# Shaping a minibinder against a GNAT family N-acetyltransferase

Our target is a GNAT family N-acetyltransferase, one of the enzymes that transfer acetyl groups from acetyl-CoA. The site we care about is mostly helical. Aromatic and aliphatic side chains lie beside a stretch rich in acids and glycines, bordered by strands and arginine-bearing loops.

Here is the target: MTGTTGTTGTTGATWTSAPEAFDSPDSALLRRDYYDEVAGRYWGRPATAEEIDEGLTGDGAELLVPPTGEFVVGRFGGRPAACAGLLVVDTGVAELTRVFVRPEYRGTGGGALLMAAVEDVARALGVRTLRLDTRSDLVEARGLYAKHGYREVPAFHRRQYAEHWFAKDLPEL

And here is our starting binder, 68 residues long: MTREEMKALGRKLIEELREKRDEIKGFFATIALKKAFKASGGTDDNDPDFKALFEELQATTEEMFLHN

The two are predicted to dock like this:
């Protein structure tokens, strides 16, 4: 797997993105930050460290390894700043999960590079279609998905909170 | 919370996860089950009632991925 290098920020630092083990020290901290923000969004209060520890035992992250998936980390100036997970859910189909940019790095171009890297990883896994919904997405990202060729698709199921569904076909390069 | 209430909650959480695969639901369901177990007087994660529900919750997540 190869990393993606992109746009420099205003400080002269650059973004890179590459596959990384879901349980590396940096990946583990990014996943904790993801769930901390999720808890704030859906509970209206922060999770305790113990709640995050407990929830992580049931979130299915162990599937984020080939061939069932992959985890990708984005770095800004070498510092871990963003992540996304891929899960293969059918022949040639994967879902993006755990798409997250740490707040201090938002608006610096990293989301676009993260998405490009995830698409390259998906192709390497034999994926022809990527799907996601905005509920699992903690980036300010609607314009980002449109710019990268994701199309909105009908939701199958409506709940008390809004969800938007997106898909993109990945032809062979 | 009684032991029977904890078990009923566990079965409901598993049913909801089966409706739609979702790492967020898996995360929250796991927390909810462990809280209910403690509220029912449970102290040991090897407790047979808790362990059976917990393992079924995790298997539900894995089965959905393997059979899509």
């Amino acid at each position: 797997m190869t990393g993606t290098t992109g746009t420099t920020g205003t400080t002269g630092a650059t973004w890179t993105s590459a596959p990384e083990a879901f349980d590396s020290p940096d990946s583990a901290l990014l996943r904790r930050d993801y769930y901390d923000e999720v808890a704030g969004r859906y509970w209206g209060r922060p999770a305790t460290a113990e709640e995050i520890d407990e929830g992580l035992t049931g979130d299915g992250a162990e599937l984020l390894v080939p061939p069932t998936g992959e985890f990708v980390v984005g770095r800004f100036g070498g510092r871990p700043a963003a992540c996304a997970g891929l899960l293969v859910v059918d022949t040639g189909v994967a879902e993006l999960t755990r798409v997250f940019v740490r707040p201090e790095y938002r608006g610096t171009g990293g989301g676009a590079l993260l998405m490009a890297a995830v698409e390259d990883v998906a192709r390497a896994l034999g994926v022809r279609t990527l799907r996601l919904d905005t509920r699992s997405d903690l980036v300010e990202a609607r314009g980002l998905y449109a710019k990268h060729g994701y199309r909105e698709v009908p939701a199958f199921h409506r709940r008390q909170y809004a969800e938007h569904w997106f898909a993109k076909d990945l032809p062979e390069l | 919370m009684t032991r029977e209430e904890m078990k009923a909650l566990g079965r409901k959480l598993i049913e909801e996860l089966r409706e739609k695969r979702d790492e967020i639901k898996g995360f929250f369901a796991t927390i909810a089950l462990k809280k209910a177990f403690k509220a029912s007087g449970g102290t040991d994660d090897n407790d047979p009632d808790f362990k059976a529900l917990f393992e079924e919750l995790q298997a539900t997540t894995e089965e959905m991925f393997l059979h899509n």

Every structure and outcome here is computed, with nothing measured at the bench.

The binder meets the site mainly through its second and third helices. We compare each mutant with the incumbent, the best design up to that point, and you can make your own guess as each comes up.

## K25F and F27Y

We begin in the binder's second helix. K25 has no stable contact with the target, while F27 rests against target Y35, I52, G55 and L56. Together, K25F and F27Y are predicted to be strongly deleterious. The mutant cannot be placed reliably on the target, and this pair alone cannot tell us which substitution is responsible. We keep the starting design.

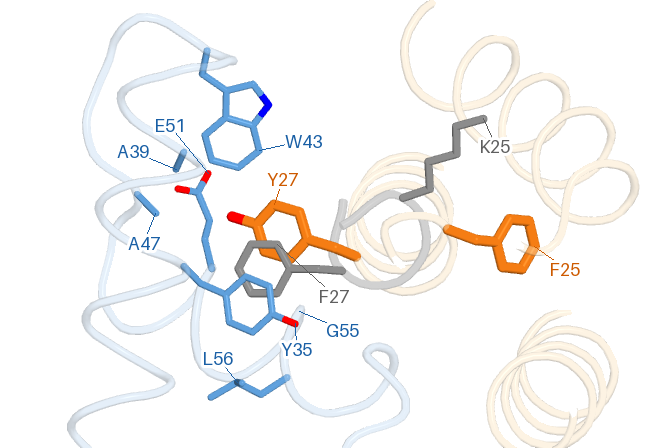
F27Y and K25F laid onto the earlier pose near target Y35, G55 and L56, with old side chains gray, new ones orange and target residues blue. Only one of the repeated predictions is pictured each time, with dashes for its possible hydrogen bonds; some don't hold up in repeat predictions, and the text doesn't count them.

## K20Y and F27M

K20Y alters a binder loop residue with no regular partner, and F27M replaces that same ring beside target Y35 and I52. The modelled interaction gets weaker, and both are set aside. The binding pose becomes uncertain. Flexible methionine may fill the ring's space poorly, although K20Y could contribute.

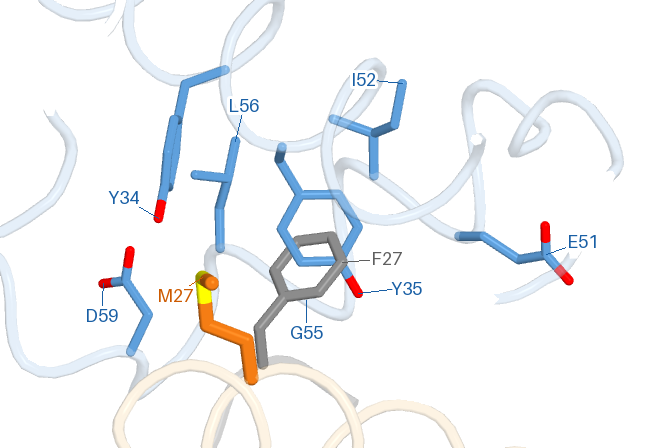
F27M among target Y35, I52, G55 and L56.

## F28E and Q58M

Next door, binder F28 lies against target V38, A39, Y42 and W43, while third-helix Q58 hydrogen bonds to the backbone of target T57. Combining F28E with Q58M is predicted to destabilize the complex severely, so neither stays. We get no dependable pose. Putting a charge in a hydrophobic patch is probably costly, but methionine also gives up glutamine's polar amide.

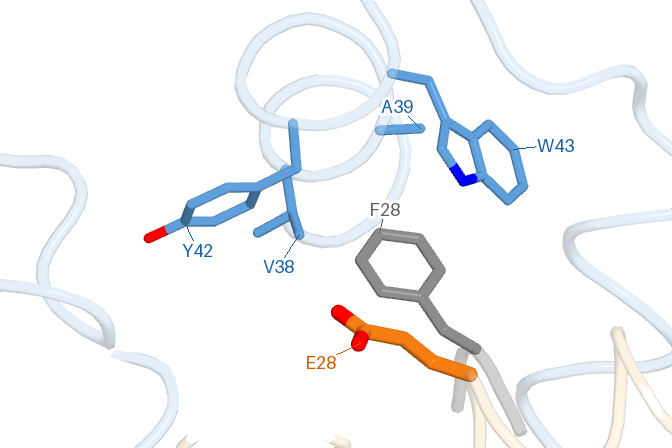
F28E laid onto the earlier pose, with target V38, A39, Y42 and W43.

## F54K and F65M

Now take two phenylalanines in the binder's third helix. F54 only grazes target T57, and F65 leans on target L63 and L87. With F54K and F65M, the modelled interaction gets much stronger, and this mutant becomes the incumbent.

K54 forms a salt bridge with target E54 and a hydrogen bond to T57. M65 retains the leucine contacts and adds target G60. Elsewhere, binder K34 replaces K38 in a salt bridge to target E54, and binder E23 trades target Y34 for R159. Lysine plausibly suits this acidic stretch, but we cannot divide the credit.

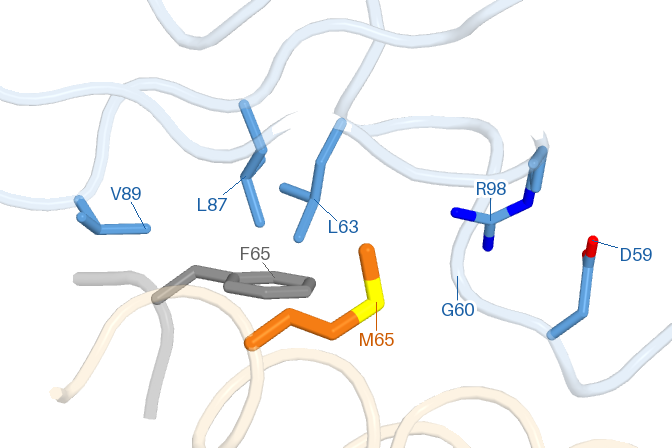
F65M beside target G60, L63 and L87.

## K54H

What happens if histidine replaces that binder lysine, the partner of target E54 and T57? K54H is predicted to be very harmful, so lysine stays. H54 keeps the hydrogen bond but loses the salt bridge, and the binder's links from E23 to target R159 and from K25 to target Q160 disappear. The shorter, mostly uncharged ring may unsettle the wider interface, so the missing bridge need not be the explanation.

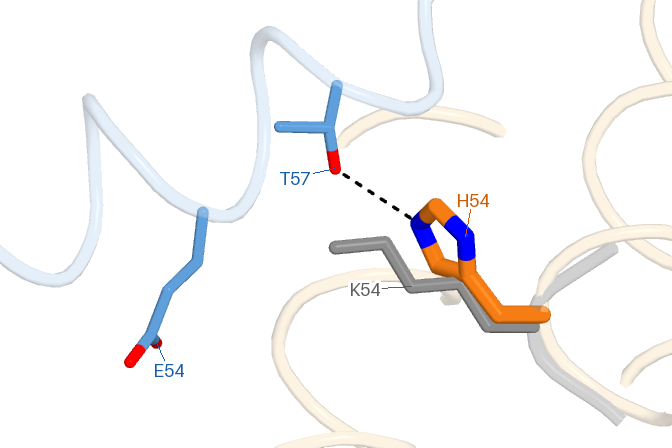
K54H with target E54 and T57.

## K35L

In the binder's second helix, K35 has mixed company: it touches target E51 and forms a salt bridge with it, yet sits near positively charged target R45. K35L makes the modelled interaction far weaker and is dropped. No trustworthy pose remains. I would infer that attraction to the glutamate outweighs repulsion from the arginine, or that leucine is ill suited to this polar edge.

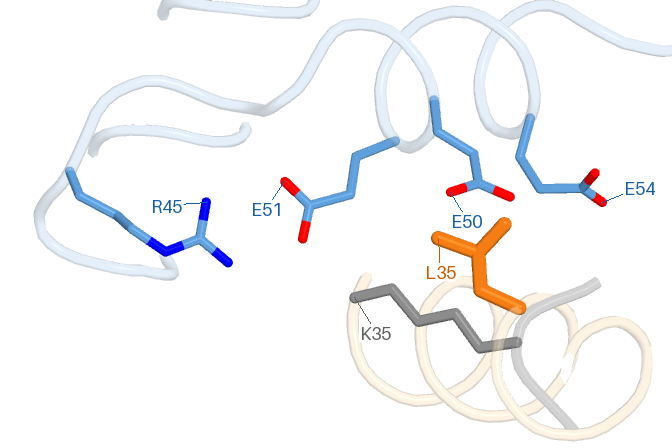
K35L near target R45, E50, E51 and E54.

## F27Y

Here is F27Y by itself. In the incumbent, binder F27 contacts target Y35, I52, G55, L56 and D59. The substitution is predicted to be highly deleterious, and phenylalanine stays. One added hydroxyl is enough to leave the pose unresolved, which suggests a snug space with no room or partner for a polar group.

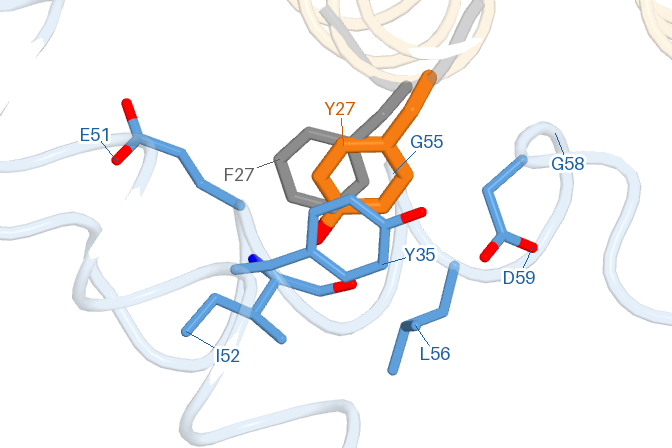
F27Y laid onto the earlier pose, among target Y35, I52, G55, L56 and D59.

## E19M and F27S

E19M changes a residue in the binder's first helix that makes no lasting target contact, while F27S removes the ring from between target Y35 and G55. The pair is predicted to destabilize the complex greatly, and the incumbent stands. There is no reliable pose to inspect, but small, polar serine would probably leave a hydrophobic space unfilled.

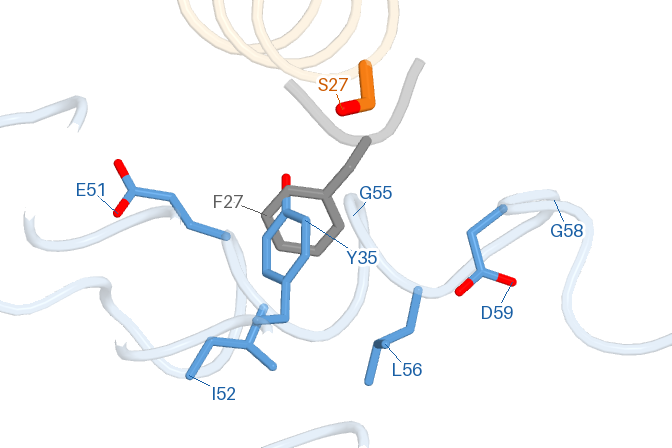
F27S with target Y35, I52, G55 and L56.

## I24Y and I31S

Consider two isoleucines in the binder's second helix. I24 touches target V38 and Y161; I31 touches target W43, E51 and G55. I24Y with I31S is predicted to be harmful, so both isoleucines remain. Y24 keeps its neighbours and adds target Y34. S31 hydrogen bonds to the backbone of target E51 but loses W43 and G55. That lost packing may outweigh the gains, though neither substitution is tested alone.

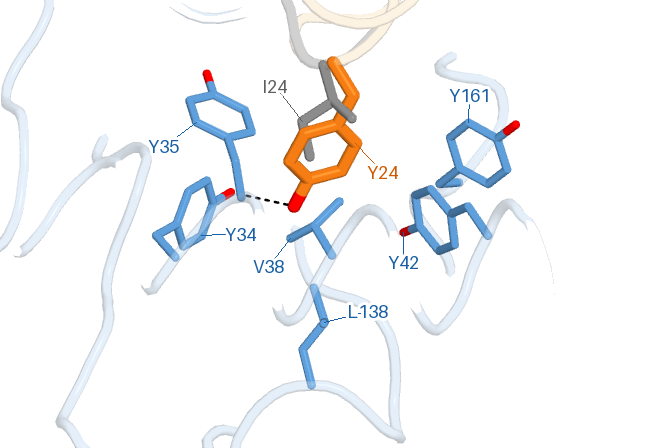
I24Y near target Y34, V38 and Y161.

## G26Q and T30Y

On the same helix, binder G26 brushes target G58, and T30 sits against target E54, G55 and G58. Enlarging both, through G26Q and T30Y, is predicted to be neutral, and neither is carried forward. Q26 hydrogen bonds to the G58 backbone and Y30 adds target T57, but contacts with target R159 and Y161 are lost elsewhere. Gains and losses may simply cancel.

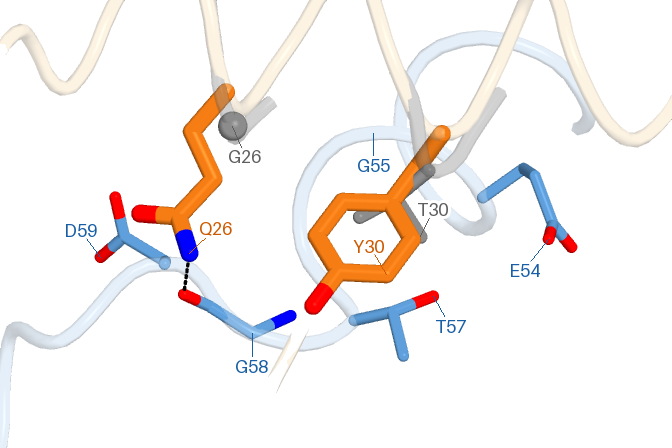
T30Y and G26Q beside target E54, G55, T57 and G58.

## I31H and E62L

I31H replaces the binder isoleucine lying against target W43, E51 and G55. E62L replaces a third-helix glutamate that touches target L63 and sits near the target's own E62. The modelled interaction weakens sharply, and we keep the incumbent. H31 retains only W43, L62 merely skims the surface, and binder F27 loses target I52. Poorer packing at either position could outweigh any relief of charge repulsion.

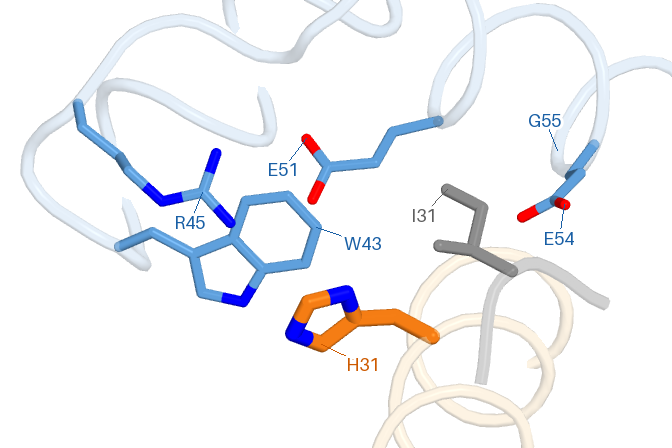
I31H with target W43, E51 and G55.

## F27M and I31H

F27M and I31H now come together, changing binder residues a helical turn apart that both touch target G55. This combination is predicted to be severely deleterious and is discarded. Its placement on the target is uncertain, perhaps because neighbouring parts of one hydrophobic face are disturbed at once.

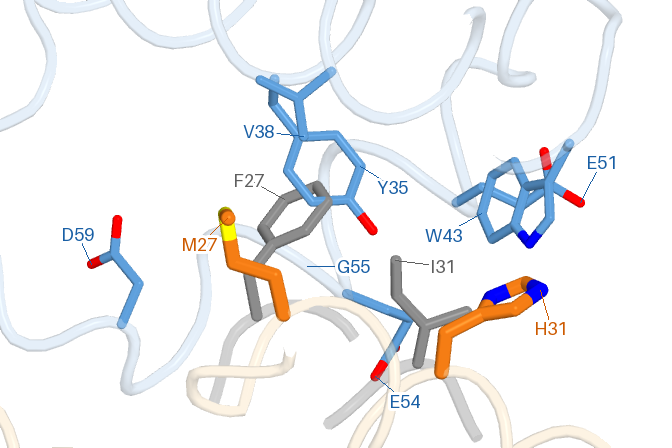
F27M and I31H among target Y35, W43, E51 and G55.

## E62K

Return to binder E62, which touches target L63 and faces the like charge of target E62. Reversing its charge with E62K is predicted to stabilize the complex, giving us a new incumbent. K62 keeps the leucine contact, lies along the target glutamate and forms a salt bridge with it. This lone substitution earns the credit, most likely by turning repulsion into attraction.

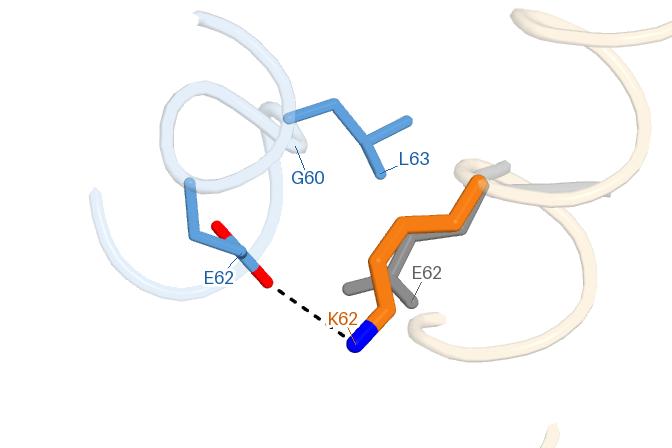
E62K beside target G60, E62 and L63.

## D22E and K62H

Binder loop residue D22 touches target R159 and hydrogen bonds to the backbone of Q160; K62 holds the bridge we just described. D22E with K62H is predicted to be harmless, though no better, so the incumbent stays. E22 forms a salt bridge with target R135 and touches Y161, while H62 hydrogen bonds to target E62 and still touches L63. Both positions seem to find workable alternatives, unless opposing effects cancel.

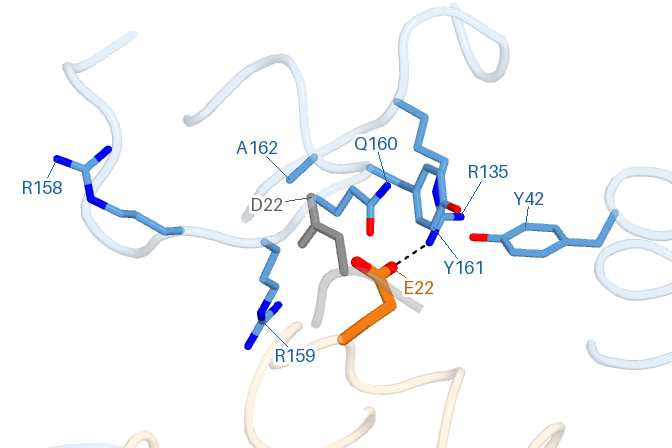
D22E near target R135, R159, Q160 and Y161.

## R21G and M65E

R21, in a binder loop, makes only glancing contact with target R158 and R159. Third-helix M65 rests on target G60, L63 and L87. R21G and M65E are jointly predicted to be beneficial, and both enter the incumbent.

E65 still touches the leucines and gains a salt bridge with target R98. G21 hardly engages, but binder K20 now meets target R159 and forms a backbone-to-backbone hydrogen bond with Q160, and binder E23 regains its hydrogen bond to target Y34. Glycine may let the loop settle while removing a positive charge near arginines. Either substitution, or both, could supply the gain.

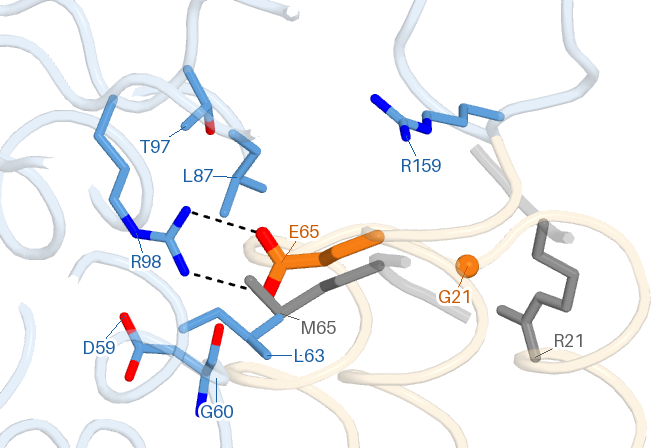
M65E and R21G with target L63, L87, R98 and R159.

## K54Q and N68V

K54Q replaces the binder's partner for target E54 and T57. N68V changes its last residue, which lightly brushes target R131 and the loop from F156 to R159. The modelled interaction is essentially unchanged, and neither is adopted. Q54 only grazes E54, and V68 has no persistent contact. So the lysine's salt bridge appears dispensable in this background, and the contacts do not fully explain why histidine fares so differently.

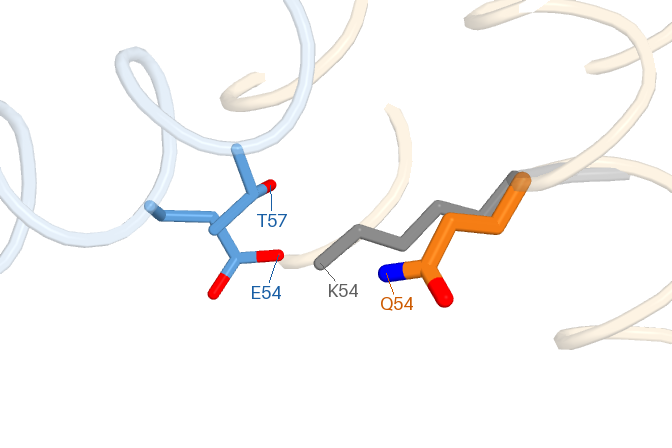
K54Q beside target E54 and T57.

## F27S

Now F27S comes alone, with binder F27 currently nestled against target Y35, I52 and G55. It is predicted to be extremely harmful, and we retain the ring. No convincing pose emerges, which supports the idea that this space needs hydrophobic bulk even after gains elsewhere.

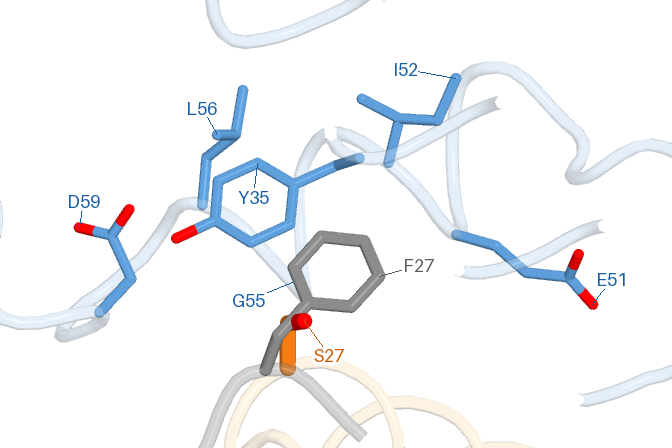
F27S among target Y35, I52, G55 and L56.

## N68Q

N68Q lengthens the binder's terminal side chain, loosely associated with target R131 and F156 to R159, by one methylene. The substitution is predicted to be neutral, leaving the incumbent in place. Q68 finds no consistent partner, so this position probably contributes little.

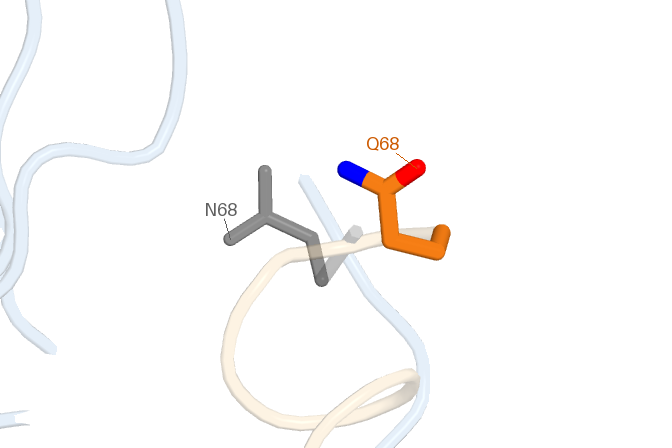
N68Q, with the old binder laid onto the new pose and no target residue close enough to draw.

## The resulting design

The best design in this series carries R21G, F54K, E62K and F65E, the last by way of methionine. Its modelled interaction is much stronger than that of the start, and its interface is predicted with confidence.

Here is its sequence: MTREEMKALGRKLIEELREKGDEIKGFFATIALKKAFKASGGTDDNDPDFKALKEELQATTKEMELHN

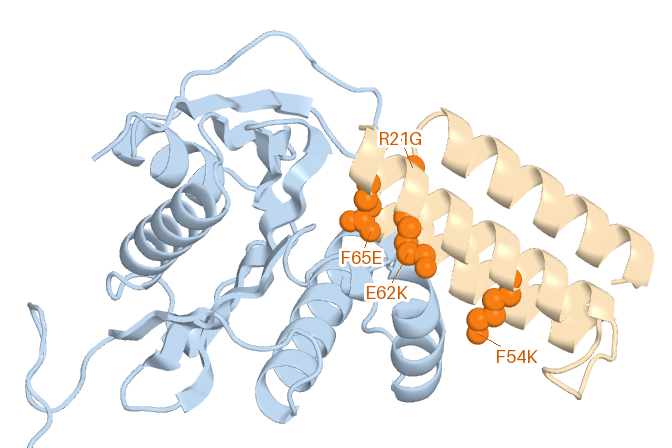
The whole final complex, with the target pale blue, the binder pale orange and side chains that differ from the start as orange spheres.

## What this target wants

The predictions favor a hydrophobic face on the binder's second helix. Keep phenylalanine at 27, against target Y35, I52 and G55, where tyrosine or serine alone is predicted to be very costly. Paired substitutions give less direct support for F28 against target V38, A39, Y42 and W43, and for isoleucines at 24 and 31.

Around that face, they favor complementary charges: binder K35 opposite target E51, and K62 opposite target E62. Glutamate at 65, reaching target R98, is favored in combination with glycine at 21. Lysine suits binder position 54, where glutamine also appears tolerable but histidine is disfavored.

Avoid polar or charged replacements in the hydrophobic face, leucine at 35, and an acid facing target E62. Finally, expect little from extra bulk at binder positions 26 and 30, or from changing the terminal residue. A new contact does not by itself mean stronger predicted binding.